Client: The target is a Rad52/22 family double-strand break repair protein, and the binder is a nanobody. Residue numbers run straight along each chain.

Target sequence: MAERKAKTDVPEKDNQEEKQEEKEVQQTLSDKIVNIRTLRANEIECRIGTINEKGCTLLLYKDARVDMRLLDEVFGPMNWKRDHEVVNGNLFCTISIYDEKKKEWVSKQDVGTESNTEKEKGQASDAFKRAGFNWGIGRELYSAPFIWVKLEPNEIFKSTSGKCSTYTKFSVSEIEYDENREVSKCIIVDNNGVIRYQFPIPKEKKSEKTQQNSSVFSGKQLKEAIDEVKVCKSRAEVNAVWKKYAAMQNNLEFKNEIQTMCKRFPK

Starting nanobody: EVQLVESGGGLVQAGGSLGLSCSASGLTSSALVMGWYRQAPGKQREFVARIFIDGDTRYADTVKGRFTISRDNAKNTVYLQMNSLKPEDTAVYYCSSMDIPAERYWGQGTLVTVSS

Every structure and every effect on binding discussed here is computed, a judgement based on how a structure prediction model scores the interface, not a measurement.

First, R to S at position 58, in CDR2 of the nanobody. R58 lies against the target's E182 and forms a salt bridge with it. Before I put this substitution on the order sheet, tell me: does it hurt binding to the target?

Consultant: No, binding is predicted to improve, so S58 enters the reference. S58 keeps hold of E182 through a hydrogen bond, and D56 of the nanobody gains a salt bridge with the target's R139. Some contacts from T28, V33 and A102 disappear. A small polar residue seems to be enough beside E182, though the contacts alone don't settle why it does better than arginine.

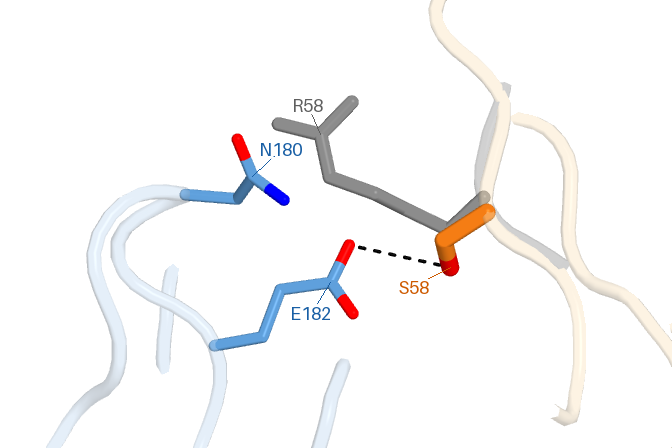
R58S in close-up, with the old side chain in gray, the new one in orange and the target's N180 and E182 in blue. Dashes in these pictures mark polar contacts in a single prediction; the text counts only contacts that most of the models share.

Client: Next, P to L at position 101, in CDR3, where the proline rests on the target's S115. Would you class binding to the target as increased, decreased or unchanged?

Consultant: Decreased, and by a large margin in the prediction. The reference keeps P101. The model finds no placement of this mutant that it trusts, so there are no new contacts to read. One possible reason is size: leucine is bulkier than proline and may not fit here.

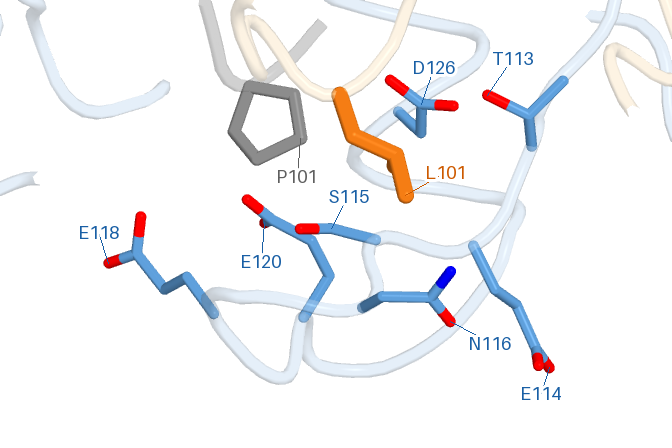
P101L laid onto the earlier design's pose, with target residues T113, E114, S115, N116, E118, E120 and D126.

Client: Now a triple mutant: D to K at position 54 in CDR2, with P to N at 101 and R to F at 104 in CDR3. D54 forms a salt bridge with the target's R139, P101 rests on S115, and R104 makes only light contact with L59, A144 and F146. Which way does binding move?

Consultant: Sharply downward, according to the prediction, and the reference is unchanged. Again no reliable pose emerges. K54 would set a positive charge facing R139 where there was a negative one, which is a plausible problem, but three substitutions arrive together and the blame can't be divided among them.

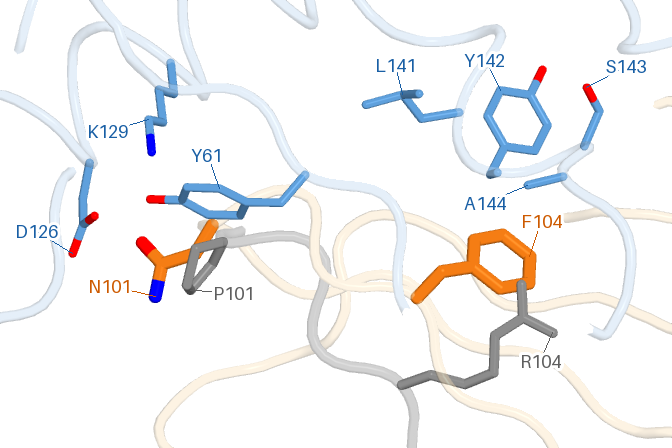
R104F and P101N in close-up, with target residues Y61, D126, K129, L141, Y142, S143 and A144.

Client: Back to position 101 alone, this time P to G. That takes away the side chain resting on S115. In the computational model, does this tighten or loosen the complex?

Consultant: Neither; the modelled complex scores about the same, and the reference keeps its proline. G101 has no lasting contact with the target, while the neighbouring D99 gains a hydrogen bond from its backbone to Y142. The contact with S115 therefore appears dispensable, and a residue smaller than proline seems to be tolerated.

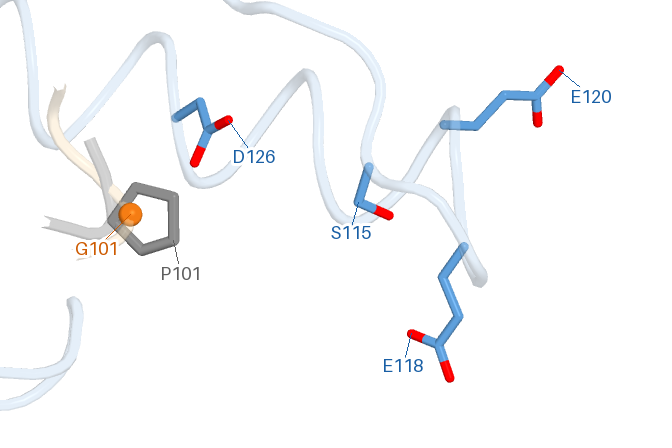
P101G in close-up, with target residues S115, E118, E120 and D126.

Client: S to I at position 29, in CDR1. S29 only grazes the target's V111, T113 and R130. Before it goes on the order sheet, does it hurt binding?

Consultant: Yes, the predicted binding suffers badly, so S29 stays in the reference. The whole pose shifts. I29 finds no stable contact, S30 loses its backbone hydrogen bond to R130, and L32 comes away from R130 and F133. Q44 picks up I201, which evidently doesn't compensate. Perhaps the larger, greasy side chain can't be accommodated where a small polar one sat.

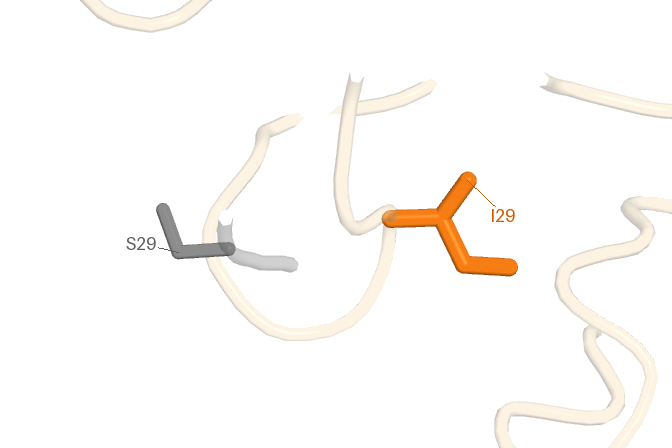
S29I, with the old binder laid onto the new pose; no target residue is close enough to be drawn.

Client: Another triple: S to T at position 30 in CDR1, with A to E at 102 and R to Q at 104 in CDR3. The backbone of S30 hydrogen-bonds to R130. A102 lightly touches L59, L60, Y61 and Y142, and R104 does the same with L59, A144 and F146. Increased, decreased or unchanged?

Consultant: Increased, by prediction, and all three substitutions join the reference. T30 keeps the backbone hydrogen bond. E102 now lies against R47 and Y61 and forms a salt bridge with K129, while Q104 settles on L59. Nearby, P101 reaches Y61 and Y142, and the backbone of D99 hydrogen-bonds to Y142. The new charge pair with K129 is a likely contributor, but the gain belongs to the trio, not to any one member.

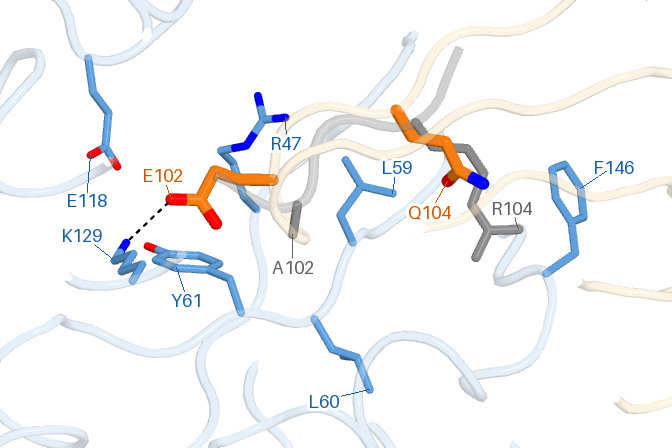
A102E and R104Q in close-up, with target residues R47, L59, L60, Y61, E118, K129 and F146.

Client: F to L at position 52, in CDR2. In the reference, F52 packs against the target's F133, R139 and Y142. What is the direction of any change in binding?

Consultant: No clear direction; the mutant is predicted to bind about as well, and F52 stays in the reference. L52 holds on to F133 but gives up R139 and Y142, and D56 loses its salt bridge with R139. V33 gains a contact with F133. Leucine is still hydrophobic, which may be why the exchange costs so little.

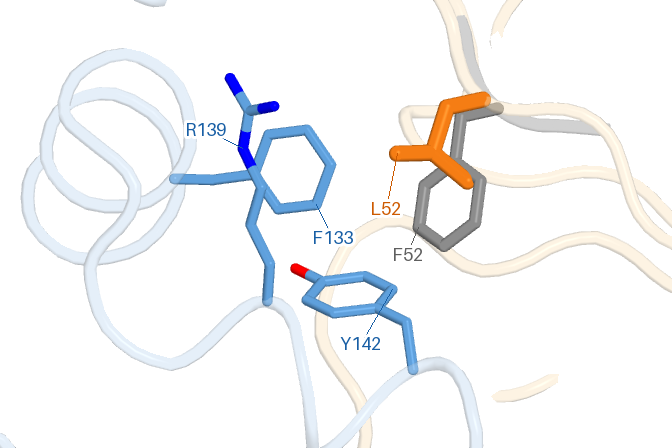
F52L in close-up, with target residues F133, R139 and Y142.

Client: S to D at position 58, the serine that hydrogen-bonds to E182. Does the model say this tightens or loosens the complex?

Consultant: It loosens the predicted complex severely, and S58 remains. The model can't place the mutant with confidence. The probable reason is charge: aspartate and E182 are both negative and would repel each other.

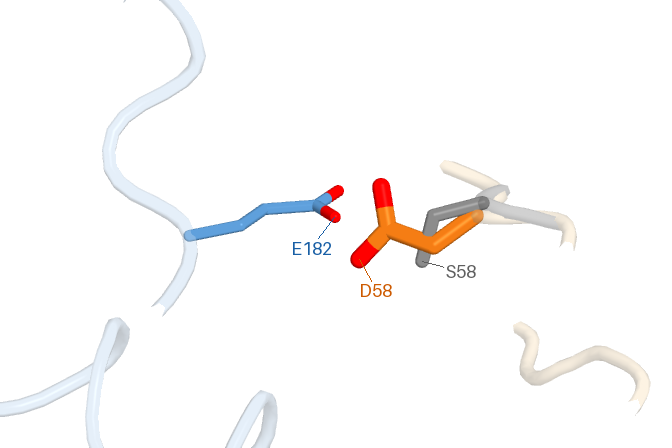
S58D laid onto the earlier design's pose, with target residue E182.

Client: Three together: L to M at position 32 in CDR1, with R to F at 50 and S to V at 58 in CDR2. L32 packs on R130, F133 and Y142. R50 hydrogen-bonds to the backbone of Y142, lies against S143 and forms a salt bridge with E182, to which S58 also hydrogen-bonds. Before I order it, does this hurt binding?

Consultant: Yes, a heavy loss is predicted, and the reference stands. No dependable pose is available. F50 and V58 would both face E182 without charge or hydrogen-bonding side chains, a reasonable suspicion, yet the combination doesn't show which change does the damage.

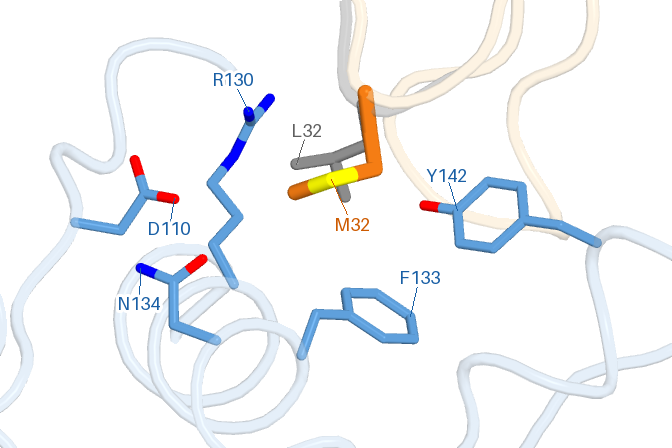
L32M in close-up, with target residues D110, R130, F133, N134 and Y142.

Client: I to L at position 100, in CDR3. I100 has only slight contact with D126, R130 and Y142. How would you class the effect on binding?

Consultant: Increased, in the model's estimate, and L100 enters the reference. The new side chain packs on D126 and K129. Isoleucine and leucine are equally greasy and equal in size but branch at different points, so shape may account for the better contact.

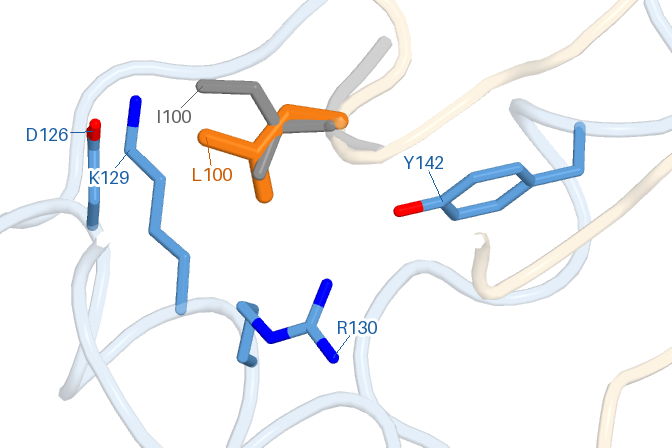
I100L in close-up, with target residues D126, K129, R130 and Y142.

Client: Position 101 once more, P to D. In the current reference the proline packs on Y61, L141 and Y142. Which way does binding go?

Consultant: Steeply downward, as predicted, so P101 is retained. The mutant has no trustworthy pose. A charged side chain is probably a poor match for a leucine and two aromatic rings.

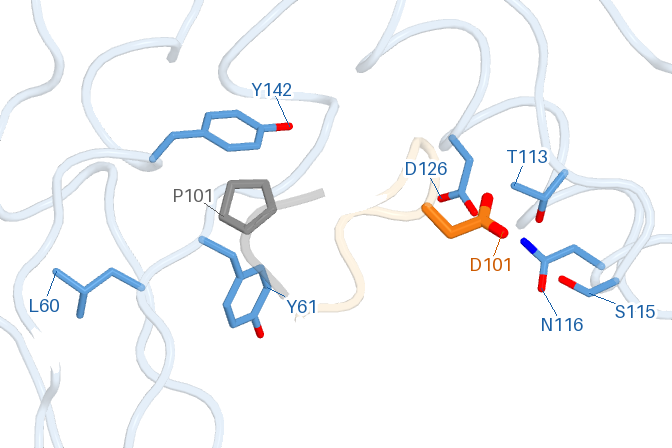
P101D laid onto the earlier design's pose, with target residues L60, Y61, T113, S115, N116, D126 and Y142.

Client: R to K at position 50, in CDR2. R50 hydrogen-bonds to the backbone of Y142 and S143, packs on both, and pairs with E182. Does lysine tighten or loosen the modelled complex?

Consultant: It loosens it; binding is predicted to be worse, though without the collapse seen in some other mutants. R50 stays. K50 keeps only the hydrogen bond to the backbone of Y142. The salt bridge with E182 goes, as does the one between D56 and R139, and E102 ends up near the like-charged D126. Positive charge alone seems insufficient; arginine can form more hydrogen bonds than lysine.

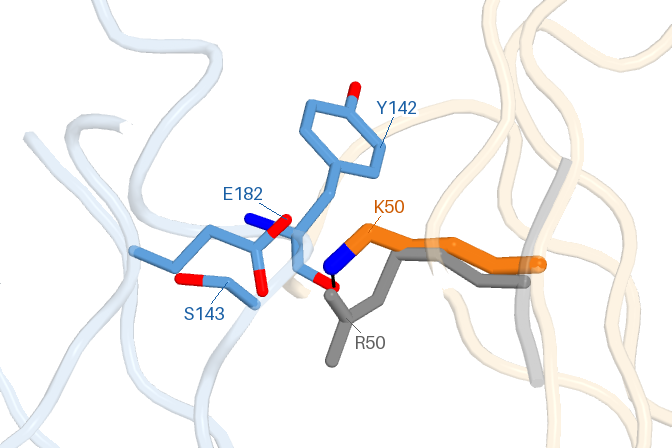
R50K in close-up, with target residues Y142, S143 and E182.

Client: E to I at position 102, in CDR3. E102 packs on Y61, forms a salt bridge with K129, and hydrogen-bonds to R47 through its backbone. Does swapping it hurt binding?

Consultant: Yes, predicted binding drops, and E102 stays. I102 packs on L59, Y61 and Y142, but the salt bridge and the backbone hydrogen bond are gone, and P101 loses Y61 and L141. Greasy contact apparently doesn't replace the charge pair with K129.

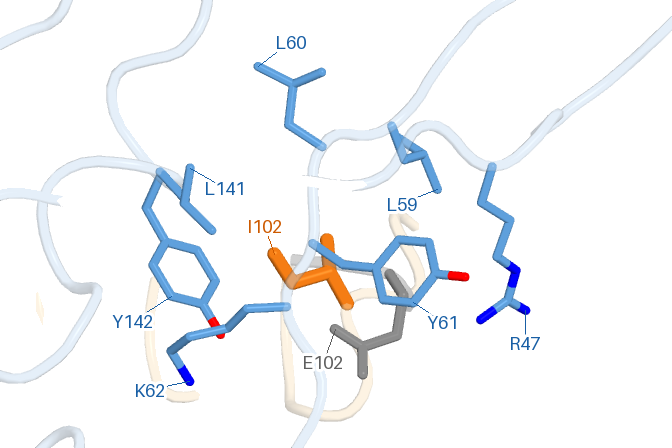
E102I in close-up, with target residues R47, L59, L60, Y61, K62, L141 and Y142.

Client: One more triple: V to P at position 33 in CDR1, D to L at 56 in CDR2, and P to N at 101 in CDR3. V33 packs on Y142, D56 forms a salt bridge with R139, and P101 packs on Y61, L141 and Y142. Increased, decreased or unchanged?

Consultant: Decreased, with a very large predicted loss, and the reference is kept. No pose can be relied on. L56 can't form a salt bridge with R139, which may matter, but the three effects can't be separated.

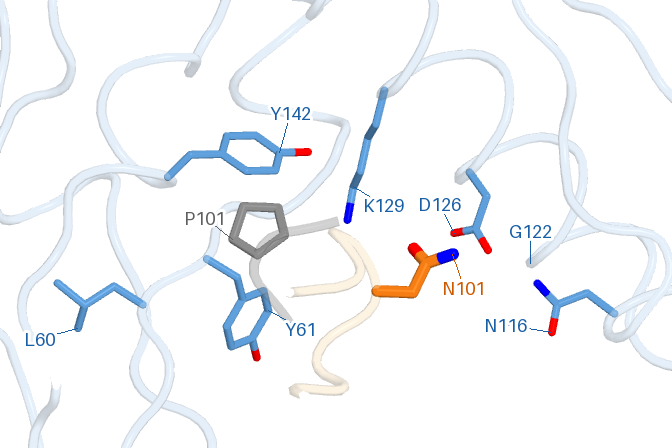
P101N laid onto the earlier design's pose, with target residues L60, Y61, N116, G122, D126, K129 and Y142.

Client: Which design stands at the end, then?

Consultant: The reference carrying S30T, R58S, I100L, A102E and R104Q, which is predicted to bind far better than the starting nanobody.

Final nanobody: EVQLVESGGGLVQAGGSLGLSCSASGLTSTALVMGWYRQAPGKQREFVARIFIDGDTSYADTVKGRFTISRDNAKNTVYLQMNSLKPEDTAVYYCSSMDLPEEQYWGQGTLVTVSS

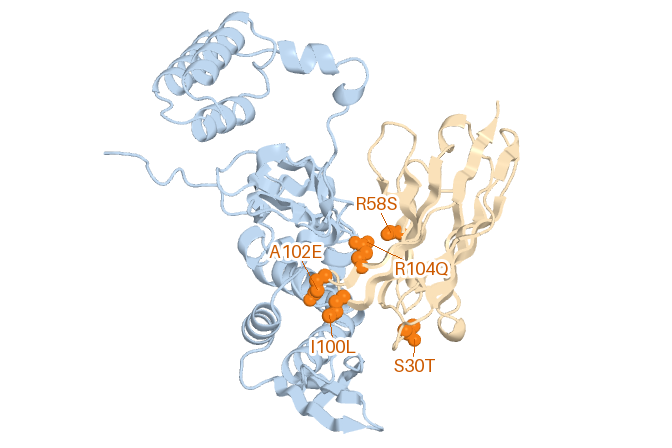
The whole final complex, with the target in pale blue, the binder in pale orange and the side chains that differ from the start as orange spheres.

Client: What does this target want from a binder?

Consultant: The predictions favor a binder that matches the target's charges around a greasy, aromatic center. In CDR2, they favor arginine at 50, reaching E182 and the backbone of Y142 and S143; lysine is a weaker stand-in. Position 58 suits a small, uncharged polar residue beside E182, and aspartate should be avoided. Position 52 needs a hydrophobic side chain for F133, either phenylalanine or leucine. Acids at 54 and 56 pair with R139, though their replacements were only tried in groups.

In CDR3, glutamate at 102 pairs with K129 and is favored over isoleucine, while leucine at 100 suits D126 and K129 better than isoleucine does. Position 101 accepts proline, or glycine in the earlier reference, but not leucine or aspartate; asparagine appears only in failing groups. D99 pairs with R130, a contact no mutant tests. In CDR1, keep 29 small and polar rather than bulky and greasy, and keep L32 against R130, F133 and Y142, with the caution that methionine there was never tried alone. The benefit of T30 and Q104 is likewise known only as part of a trio.